Biochemist: A methionine on one of the target's helices sits in the middle of this site. The target is a YCII-related domain-containing protein, and the binder is an 86-residue minibinder.

Target: MNQYLITAYDFTDEHALERRMAIRPHHLDGASALKANGNFILGGAMLNDEGKMIGSTMVLQFETEEELEAWKQGEPYITQKVWETVDVKPFKVATVS

Starting binder: DEELRRAVSIVWSNADDMENYAEDEEEWDFYLNRIIDYVRAMIKRNEDDEEFLEILEEILEELEEIRESGDREELRDLMEYLKELD

Co-folded model of the target and the binder:
């Protein structure tokens, strides 16, 4: 599979936290579905020095770029404007022991 | 009203996610604090709706007590209460 590093930063308006909290259950359902299909490697919230969520990092894998694009079109943090910016780069997970 | 139902739904669904997905006490505490942050933001935005504000402040008080106690059953009791508000 092709691996991708996703780096996303949230909107910072006064309603941004509400949108993230409202949509987070759907985002996690999507992440669980990705995991069940073998597409999810890791993910987490990026934090500022005060421990507040400012964005997300994910490492996903797909067989094709078409599948990656389908994920982007269906990701509720993208479609519901939780993430303001989304950067996607080719990635290779290192194996360590 | 619709604002109350939305807030109740957000608190309930994120609390449910904590029970389903939080793997340790640090993760549980982290997401509990995110729910508290949300309720505090809603209180600030709804200062002019006395009935809604009273409910939000009651929810916040229960969440803060749950944070101090760490009692998972108190969280479930709050979730049951929230279902009754709908």
């Amino acid at each position: 599979m092709n691996q991708y590093l996703i780096t996303a930063y949230d909107f910072t308006d006064e309603h941004a936290l509400e949108r993230r909290m409202a949509i987070r259950p759907h985002h996690l359902d999507g992440a669980s579905a990705l995991k069940a299909n073998g597409n999810f490697i890791l993910g987490g919230a990026m934090l500022n020095d005060e421990g507040k969520m400012i964005g997300s990092t994910m490492v996903l894998q797909f067989e094709t770029e078409e599948e990656l694009e389908a994920w982007k079109q269906g990701e509720p943090y993208i479609t519901q404007k939780v993430w303001e910016t989304v950067d996607v780069k080719p990635f290779k997970v290192a194996t360590v022991s | 009203d619709e604002e109350l139902r939305r807030a109740v739904s957000i608190v309930w669904s994120n609390a449910d996610d904590m029970e389903n997905y939080a793997e340790d006490e640090e993760e549980w505490d982290f997401y509990l604090n995110r729910i508290i942050d949300y309720v505090r933001a809603m209180i600030k935005r709804n200062e002019d709706d006395e009935e809604f504000l009273e409910i939000l402040e009651e929810i916040l008080e229960e969440l803060e007590e749950i944070r101090e106690s760490g009692d998972r059953e108190e969280l479930r009791d709050l979730m049951e209460y929230l279902k009754e508000l709908d």

How do they meet?

Structural biologist: Two binder helices lie around that residue, the target's Met21, with the second also reaching target Lys52 and Met53 in a loop. All structures and binding changes here are computational predictions, not observations.

Biochemist: The first variant takes Ser13 to Asp, Asp17 to Phe and Tyr21 to His. On the target, Ser13 touches Pro25, Tyr21 touches Leu28, and Asp17 touches both.

Structural biologist: It comes out ahead in the prediction and becomes the current lead. Phe17 covers both target residues, Asp13 only grazes Pro25, and His21 has no stable partner. Removing a charge from a nonpolar patch may help, though no replacement is isolated.

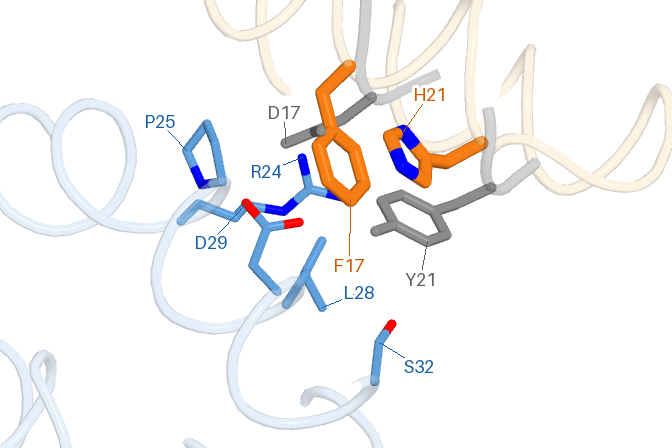
Asp17 to Phe and Tyr21 to His near target Pro25 and Leu28, with old side chains gray, new ones orange and target residues blue. Throughout, dashed lines are the polar contacts of just the one model drawn; the description keeps to bonds found in a majority of the models.

Biochemist: What about Arg6 to Phe with Phe17 to Ser? Arg6 forms a salt bridge with target Glu18.

Structural biologist: Predicted affinity increases, so both are kept. Phe6 rests against Glu18, and Ser17 touches only target Pro25. Binder His21 now meets the target's Leu28 and hydrogen-bonds to its Asp29 and Ser32, perhaps because the smaller serine lets it settle.

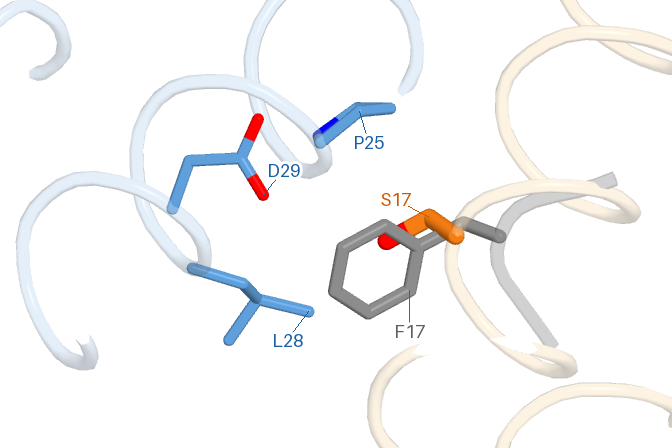
Phe17 to Ser beside target Pro25, Leu28 and Asp29.

Biochemist: Next come Phe6 to Ile, Ala41 to Val and Arg45 to Thr. Ala41 brushes target Leu17, while Arg45 hydrogen-bonds to target His15 and pairs with Glu18, Phe6's partner.

Structural biologist: That is a large predicted loss, with no reliable placement of the binder. Threonine lacks arginine's reach and charge, which is one possible cause.

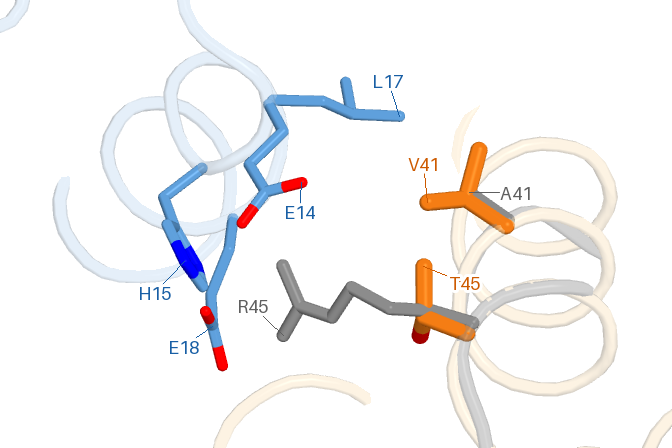
Arg45 to Thr and Ala41 to Val, overlaid on the earlier pose near target His15, Leu17 and Glu18.

Biochemist: And Asp37 to Glu with Arg45 to Asn? Asp37 makes a salt bridge to target Lys52.

Structural biologist: It falls far behind in the prediction, and the binding geometry is uncertain. Glutamate preserves the charge, so suspicion again falls on losing Arg45, although the longer acid could also fit poorly.

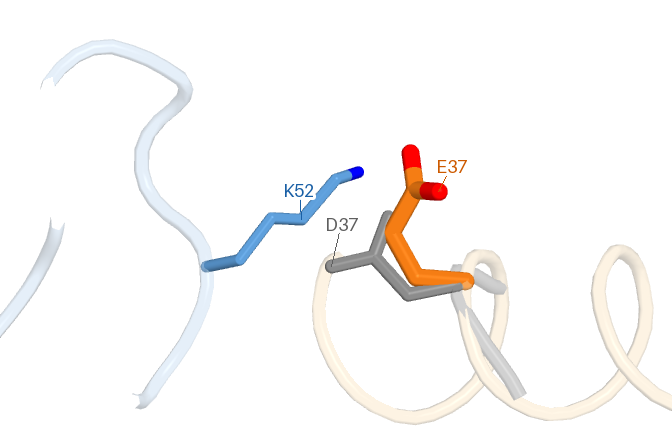
Asp37 to Glu, overlaid on the earlier pose beside target Lys52.

Biochemist: Take Phe6 to Ile, Ile10 to Ser and Ser17 to Ala. On the target, these touch Glu18, Met21 with Ala22, and Pro25, respectively.

Structural biologist: The variant is predicted to bind much more weakly and finds no dependable position. Serine at 10 may leave a nonpolar patch poorly covered, but the other replacements could contribute.

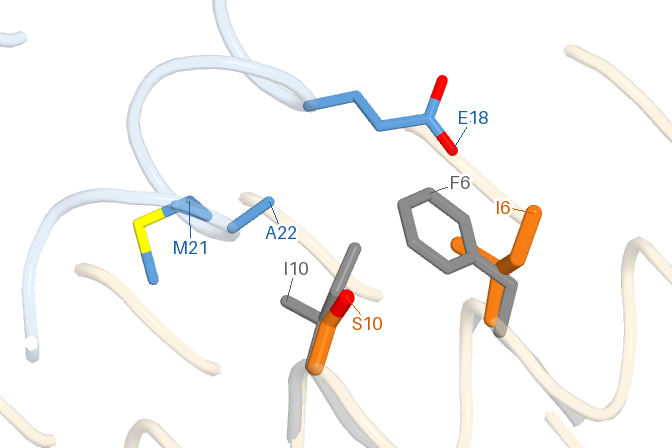
Ile10 to Ser and Phe6 to Ile, overlaid on the earlier pose near target Glu18, Met21 and Ala22.

Biochemist: How about Asp13 to Asn, Arg34 to Phe and Ala41 to Phe? Arg34 lies against target Met21 and Met53; the other two make only glancing contacts.

Structural biologist: Predicted affinity decreases sharply, and the model cannot place the binder with confidence. Two new rigid rings might crowd the interface.

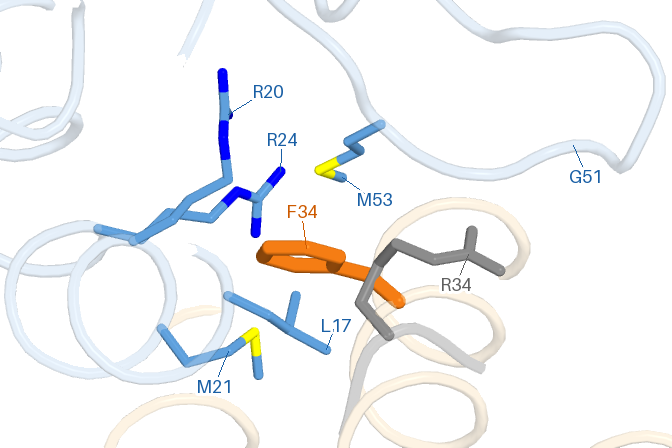
Arg34 to Phe among target Leu17, Met21, Arg24 and Met53.

Biochemist: Suppose we take His21 to Leu, Arg34 to Lys and Ile35 to Tyr. His21 has its two hydrogen bonds, Arg34 its methionine contacts, and Ile35 skims target Met21.

Structural biologist: These are predicted to impair binding severely, leaving no trustworthy complex. Leucine cannot make histidine's side-chain hydrogen bonds, and tyrosine adds bulk; either could matter.

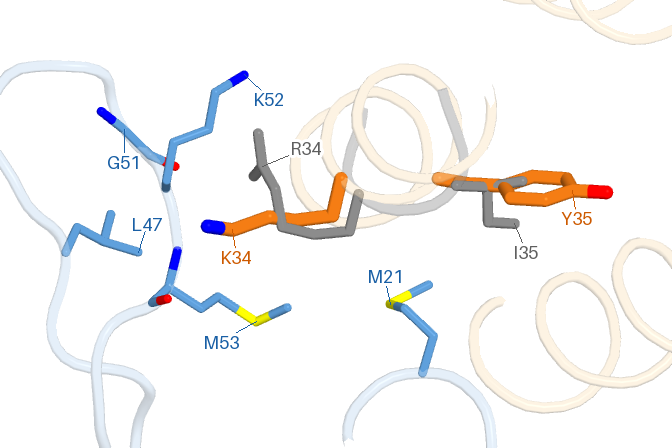
Arg34 to Lys and Ile35 to Tyr, overlaid on the earlier pose near target Met21 and Met53.

Biochemist: What of Arg34 to Gln with Tyr38 to Phe? Tyr38 rests on target Glu18 and Met21, and Arg34 on both methionines.

Structural biologist: Predicted binding is essentially unchanged, so the current lead stays. Both new side chains keep those contacts, suggesting that neither the charge at 34 nor the hydroxyl at 38 is essential.

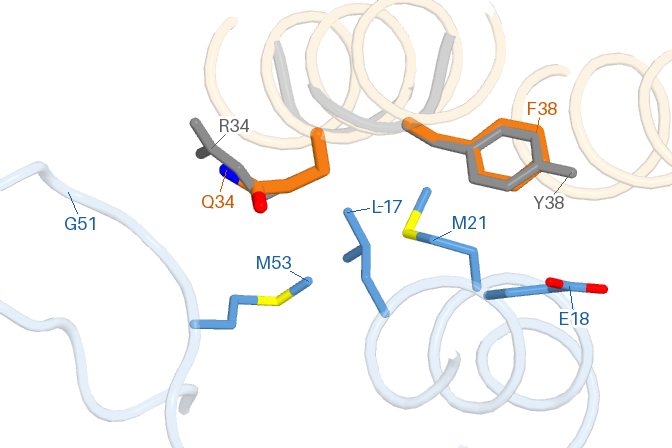
Arg34 to Gln and Tyr38 to Phe near target Glu18, Met21 and Met53.

Biochemist: Then Phe6 to Asn, Ala41 to Met and Arg45 to Lys, where the old residues meet the target's His15, Leu17 and Glu18?

Structural biologist: It comes out far behind in the prediction. Met41 gains contact with Leu17, but Asn6 hardly reaches Glu18. Lys45 bonds to the backbone of target Glu14 instead of engaging His15 and Glu18, so positive charge alone may not substitute for arginine. Binder His21 also loses its bond to target Ser32.

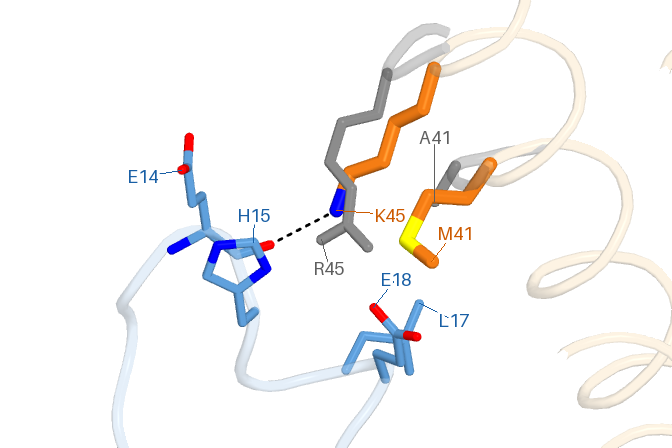
Arg45 to Lys and Ala41 to Met near target Glu14, His15, Leu17 and Glu18.

Biochemist: Consider Asn14 to Gln, Ser17 to Phe and His21 to Tyr. Asn14 hydrogen-bonds to target Met21's backbone, Ser17 touches target Pro25, and His21 bonds to target Asp29 and Ser32.

Structural biologist: The predicted loss is large, with no convincing arrangement. Phe17 and Tyr21 each appeared in earlier designs, so the longer Gln14 is a suspect, as is crowding between the two rings.

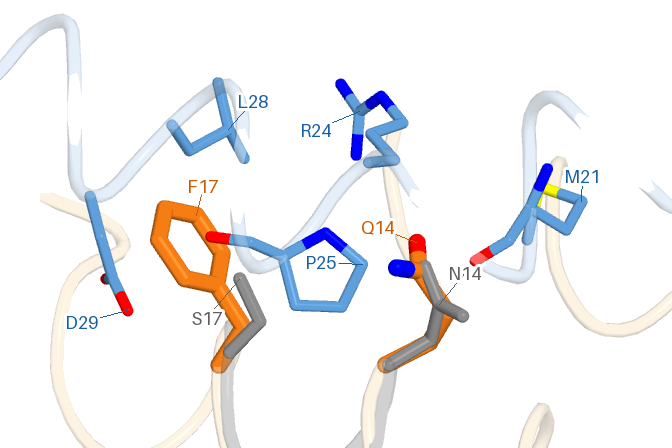
Asn14 to Gln and Ser17 to Phe, overlaid on the earlier pose near target Met21, Pro25 and Leu28.

Biochemist: What does Asp37 to Tyr do alone, in place of the salt bridge to target Lys52?

Structural biologist: Predicted affinity decreases steeply, and the binder's position is unresolved. In this background, the ring apparently cannot make up for the lost charge pair.

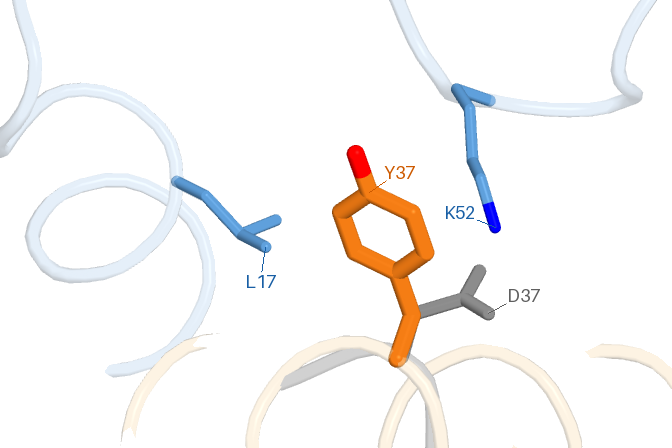
Asp37 to Tyr, overlaid on the earlier pose near target Leu17 and Lys52.

Biochemist: And Asp13 to Gln? The aspartate scarcely meets target Pro25.

Structural biologist: It is predicted to bind far more weakly, without a credible docked structure. So slight a contact does not explain that result.

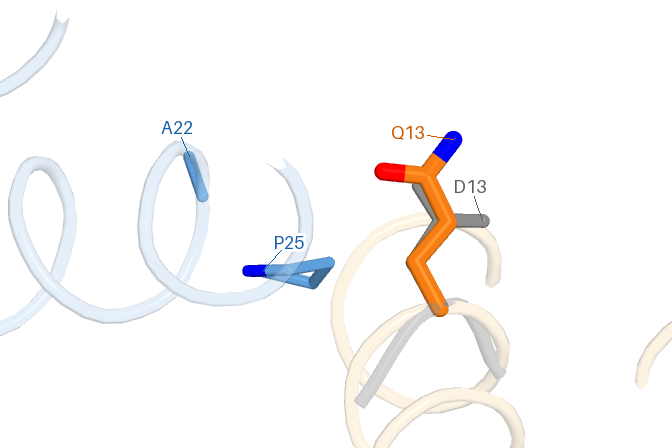
Asp13 to Gln, overlaid on the earlier pose near target Ala22 and Pro25.

Biochemist: Now Asn14 to Val by itself. Besides its backbone bond, the asparagine lies against target Met21 and Pro25.

Structural biologist: That brings a large predicted loss and no secure placement. Valine's side chain cannot hydrogen-bond, and glutamine earlier offered an amide with a different reach, so this spot probably needs a short hydrogen-bond donor.

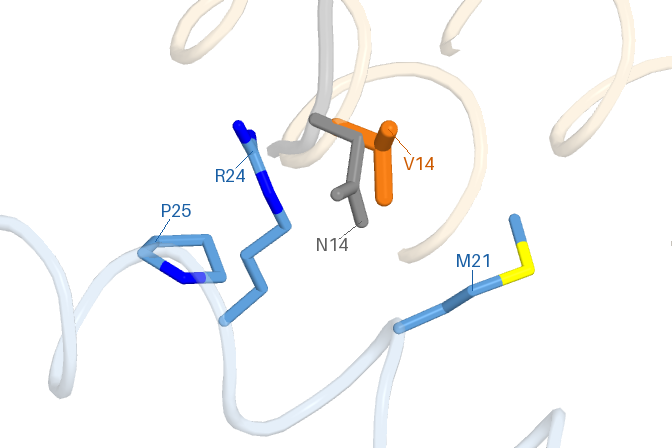
Asn14 to Val beside target Met21, Arg24 and Pro25.

Biochemist: What if Asp37 to Tyr comes with Tyr38 to Phe and Ala41 to His? The old residues contact the target's Lys52, its Glu18 and Met21, and, faintly, its Leu17.

Structural biologist: Together they are predicted to improve binding, giving a new current lead. Tyr37 lies against Leu17 and Lys52, Phe38 keeps the old contacts, and His41 touches Leu17 and hydrogen-bonds to Glu18. Binder Met42 also reaches Glu18. Since Tyr37 alone gave a predicted loss, its value seems to depend on its neighbors, plausibly His41.

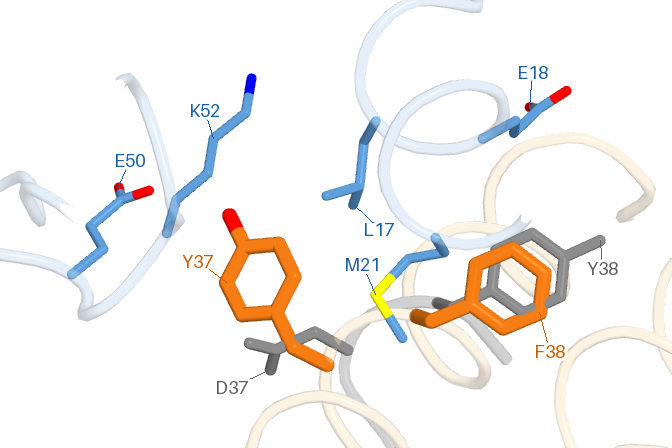
Asp37 to Tyr and Tyr38 to Phe near target Leu17, Glu18, Met21 and Lys52.

Biochemist: How does Arg34 to Gln fare here? The arginine now bonds to target Gly51's backbone and touches Met53, but not Met21.

Structural biologist: Predicted affinity increases, and it is carried forward. Gln34 keeps the bond and touches both methionines, while binder Phe30 regains target Met53. Restored packing may explain the difference from the earlier Gln34 variant, where arginine already touched both. Removing a positive charge near target Lys52 could also help.

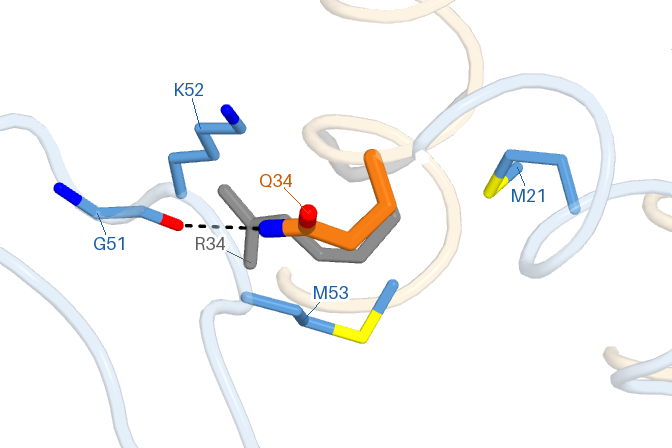
Arg34 to Gln among target Met21, Gly51, Lys52 and Met53.

Biochemist: What about Ala15 to Leu, where the alanine has no lasting target contact?

Structural biologist: It comes out about level in the prediction and is not kept. Leucine makes no consistent contact either, so its extra nonpolar surface presumably goes unused.

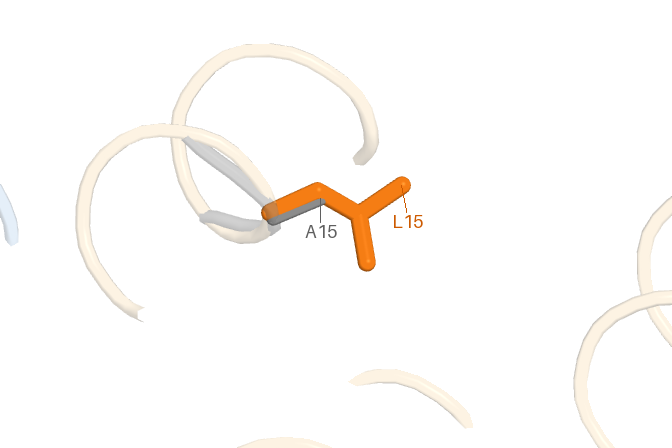
Ala15 to Leu, with no target residue near enough to draw.

Biochemist: Take Phe30 to Glu, Tyr31 to Glu and Phe38 to Asp. On the target, Phe30 covers Leu47 and Met53, Tyr31 covers Arg24 and Leu28, and Phe38 covers Glu18 and Met21.

Structural biologist: These are predicted to impair binding greatly. Glu31 gains a salt bridge to Arg24, but Glu30 loses its partners, Asp38 retains only Met21, and binder Gln34 loses its backbone bond. Stripping away nonpolar cover and putting an acid near Glu18 probably outweigh the new charge pair.

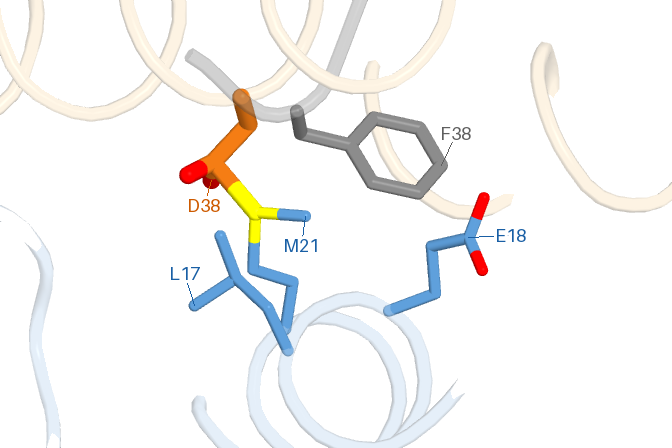
Phe38 to Asp near target Leu17, Glu18 and Met21.

Biochemist: And Ile10 to Val, Tyr31 to Asp and Ile59 to Val? Ile10 touches target Met21 and Ala22, Tyr31 lies on target Arg24 and Leu28, and Ile59 has no regular target partner.

Structural biologist: It is predicted to bind more tightly and becomes the current lead. Val10 keeps its contacts, Asp31 forms a salt bridge with Arg24, and Val59 stays out of the interface. Binder Phe6 gains target Ala22, and Tyr37 trades target Leu17 for a bond to Glu50's backbone. An acid at 31 may help when Phe30 and Phe38 remain, though its contribution is not isolated.

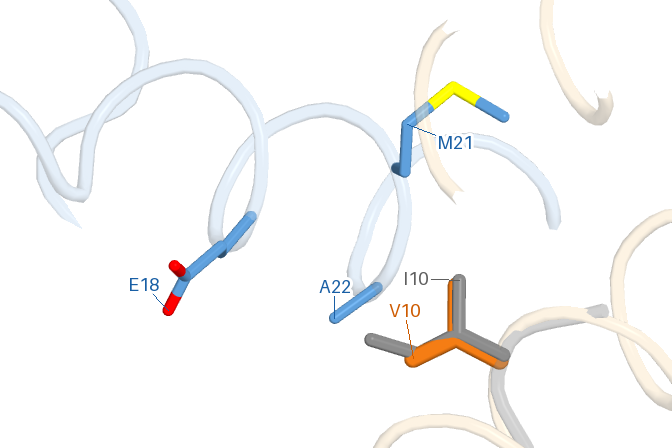
Ile10 to Val beside target Glu18, Met21 and Ala22.

Biochemist: Which design is best overall?

Structural biologist: That last one, which comes out far ahead of the start in the prediction and has a confidently modelled interface.

Final binder: DEELRFAVSVVWDNADSMENHAEDEEEWDFDLNQIIYFVRHMIKRNEDDEEFLEILEEVLEELEEIRESGDREELRDLMEYLKELD

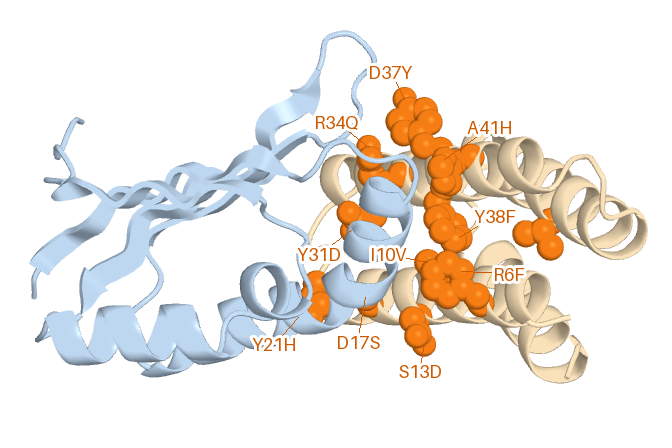
The final complex, with the target pale blue, the binder pale orange and side chains that differ from the start as orange spheres.

Biochemist: So what does this target want from a binder?

Structural biologist: The predictions favor nonpolar cover, with Val10 and Phe38 around target Met21, Phe6 on target Glu18 and Ala22, and Phe30 on target Leu47 and Met53. They favor amides at binder positions 14 and 34, asparagine and glutamine respectively, bonding to the target's backbone. Around these, Arg45 and His41 engage target Glu18, Asp31 pairs with target Arg24, and His21 bonds to target Asp29 and Ser32 beside a small Ser17. Many of these preferences come from combined replacements.

The predictions argue against replacing Asn14 or Arg45, putting acids at both 30 and 38, or introducing Tyr37 without its accompanying changes. They also favor leaving Asp13 alone, for reasons its contacts do not reveal.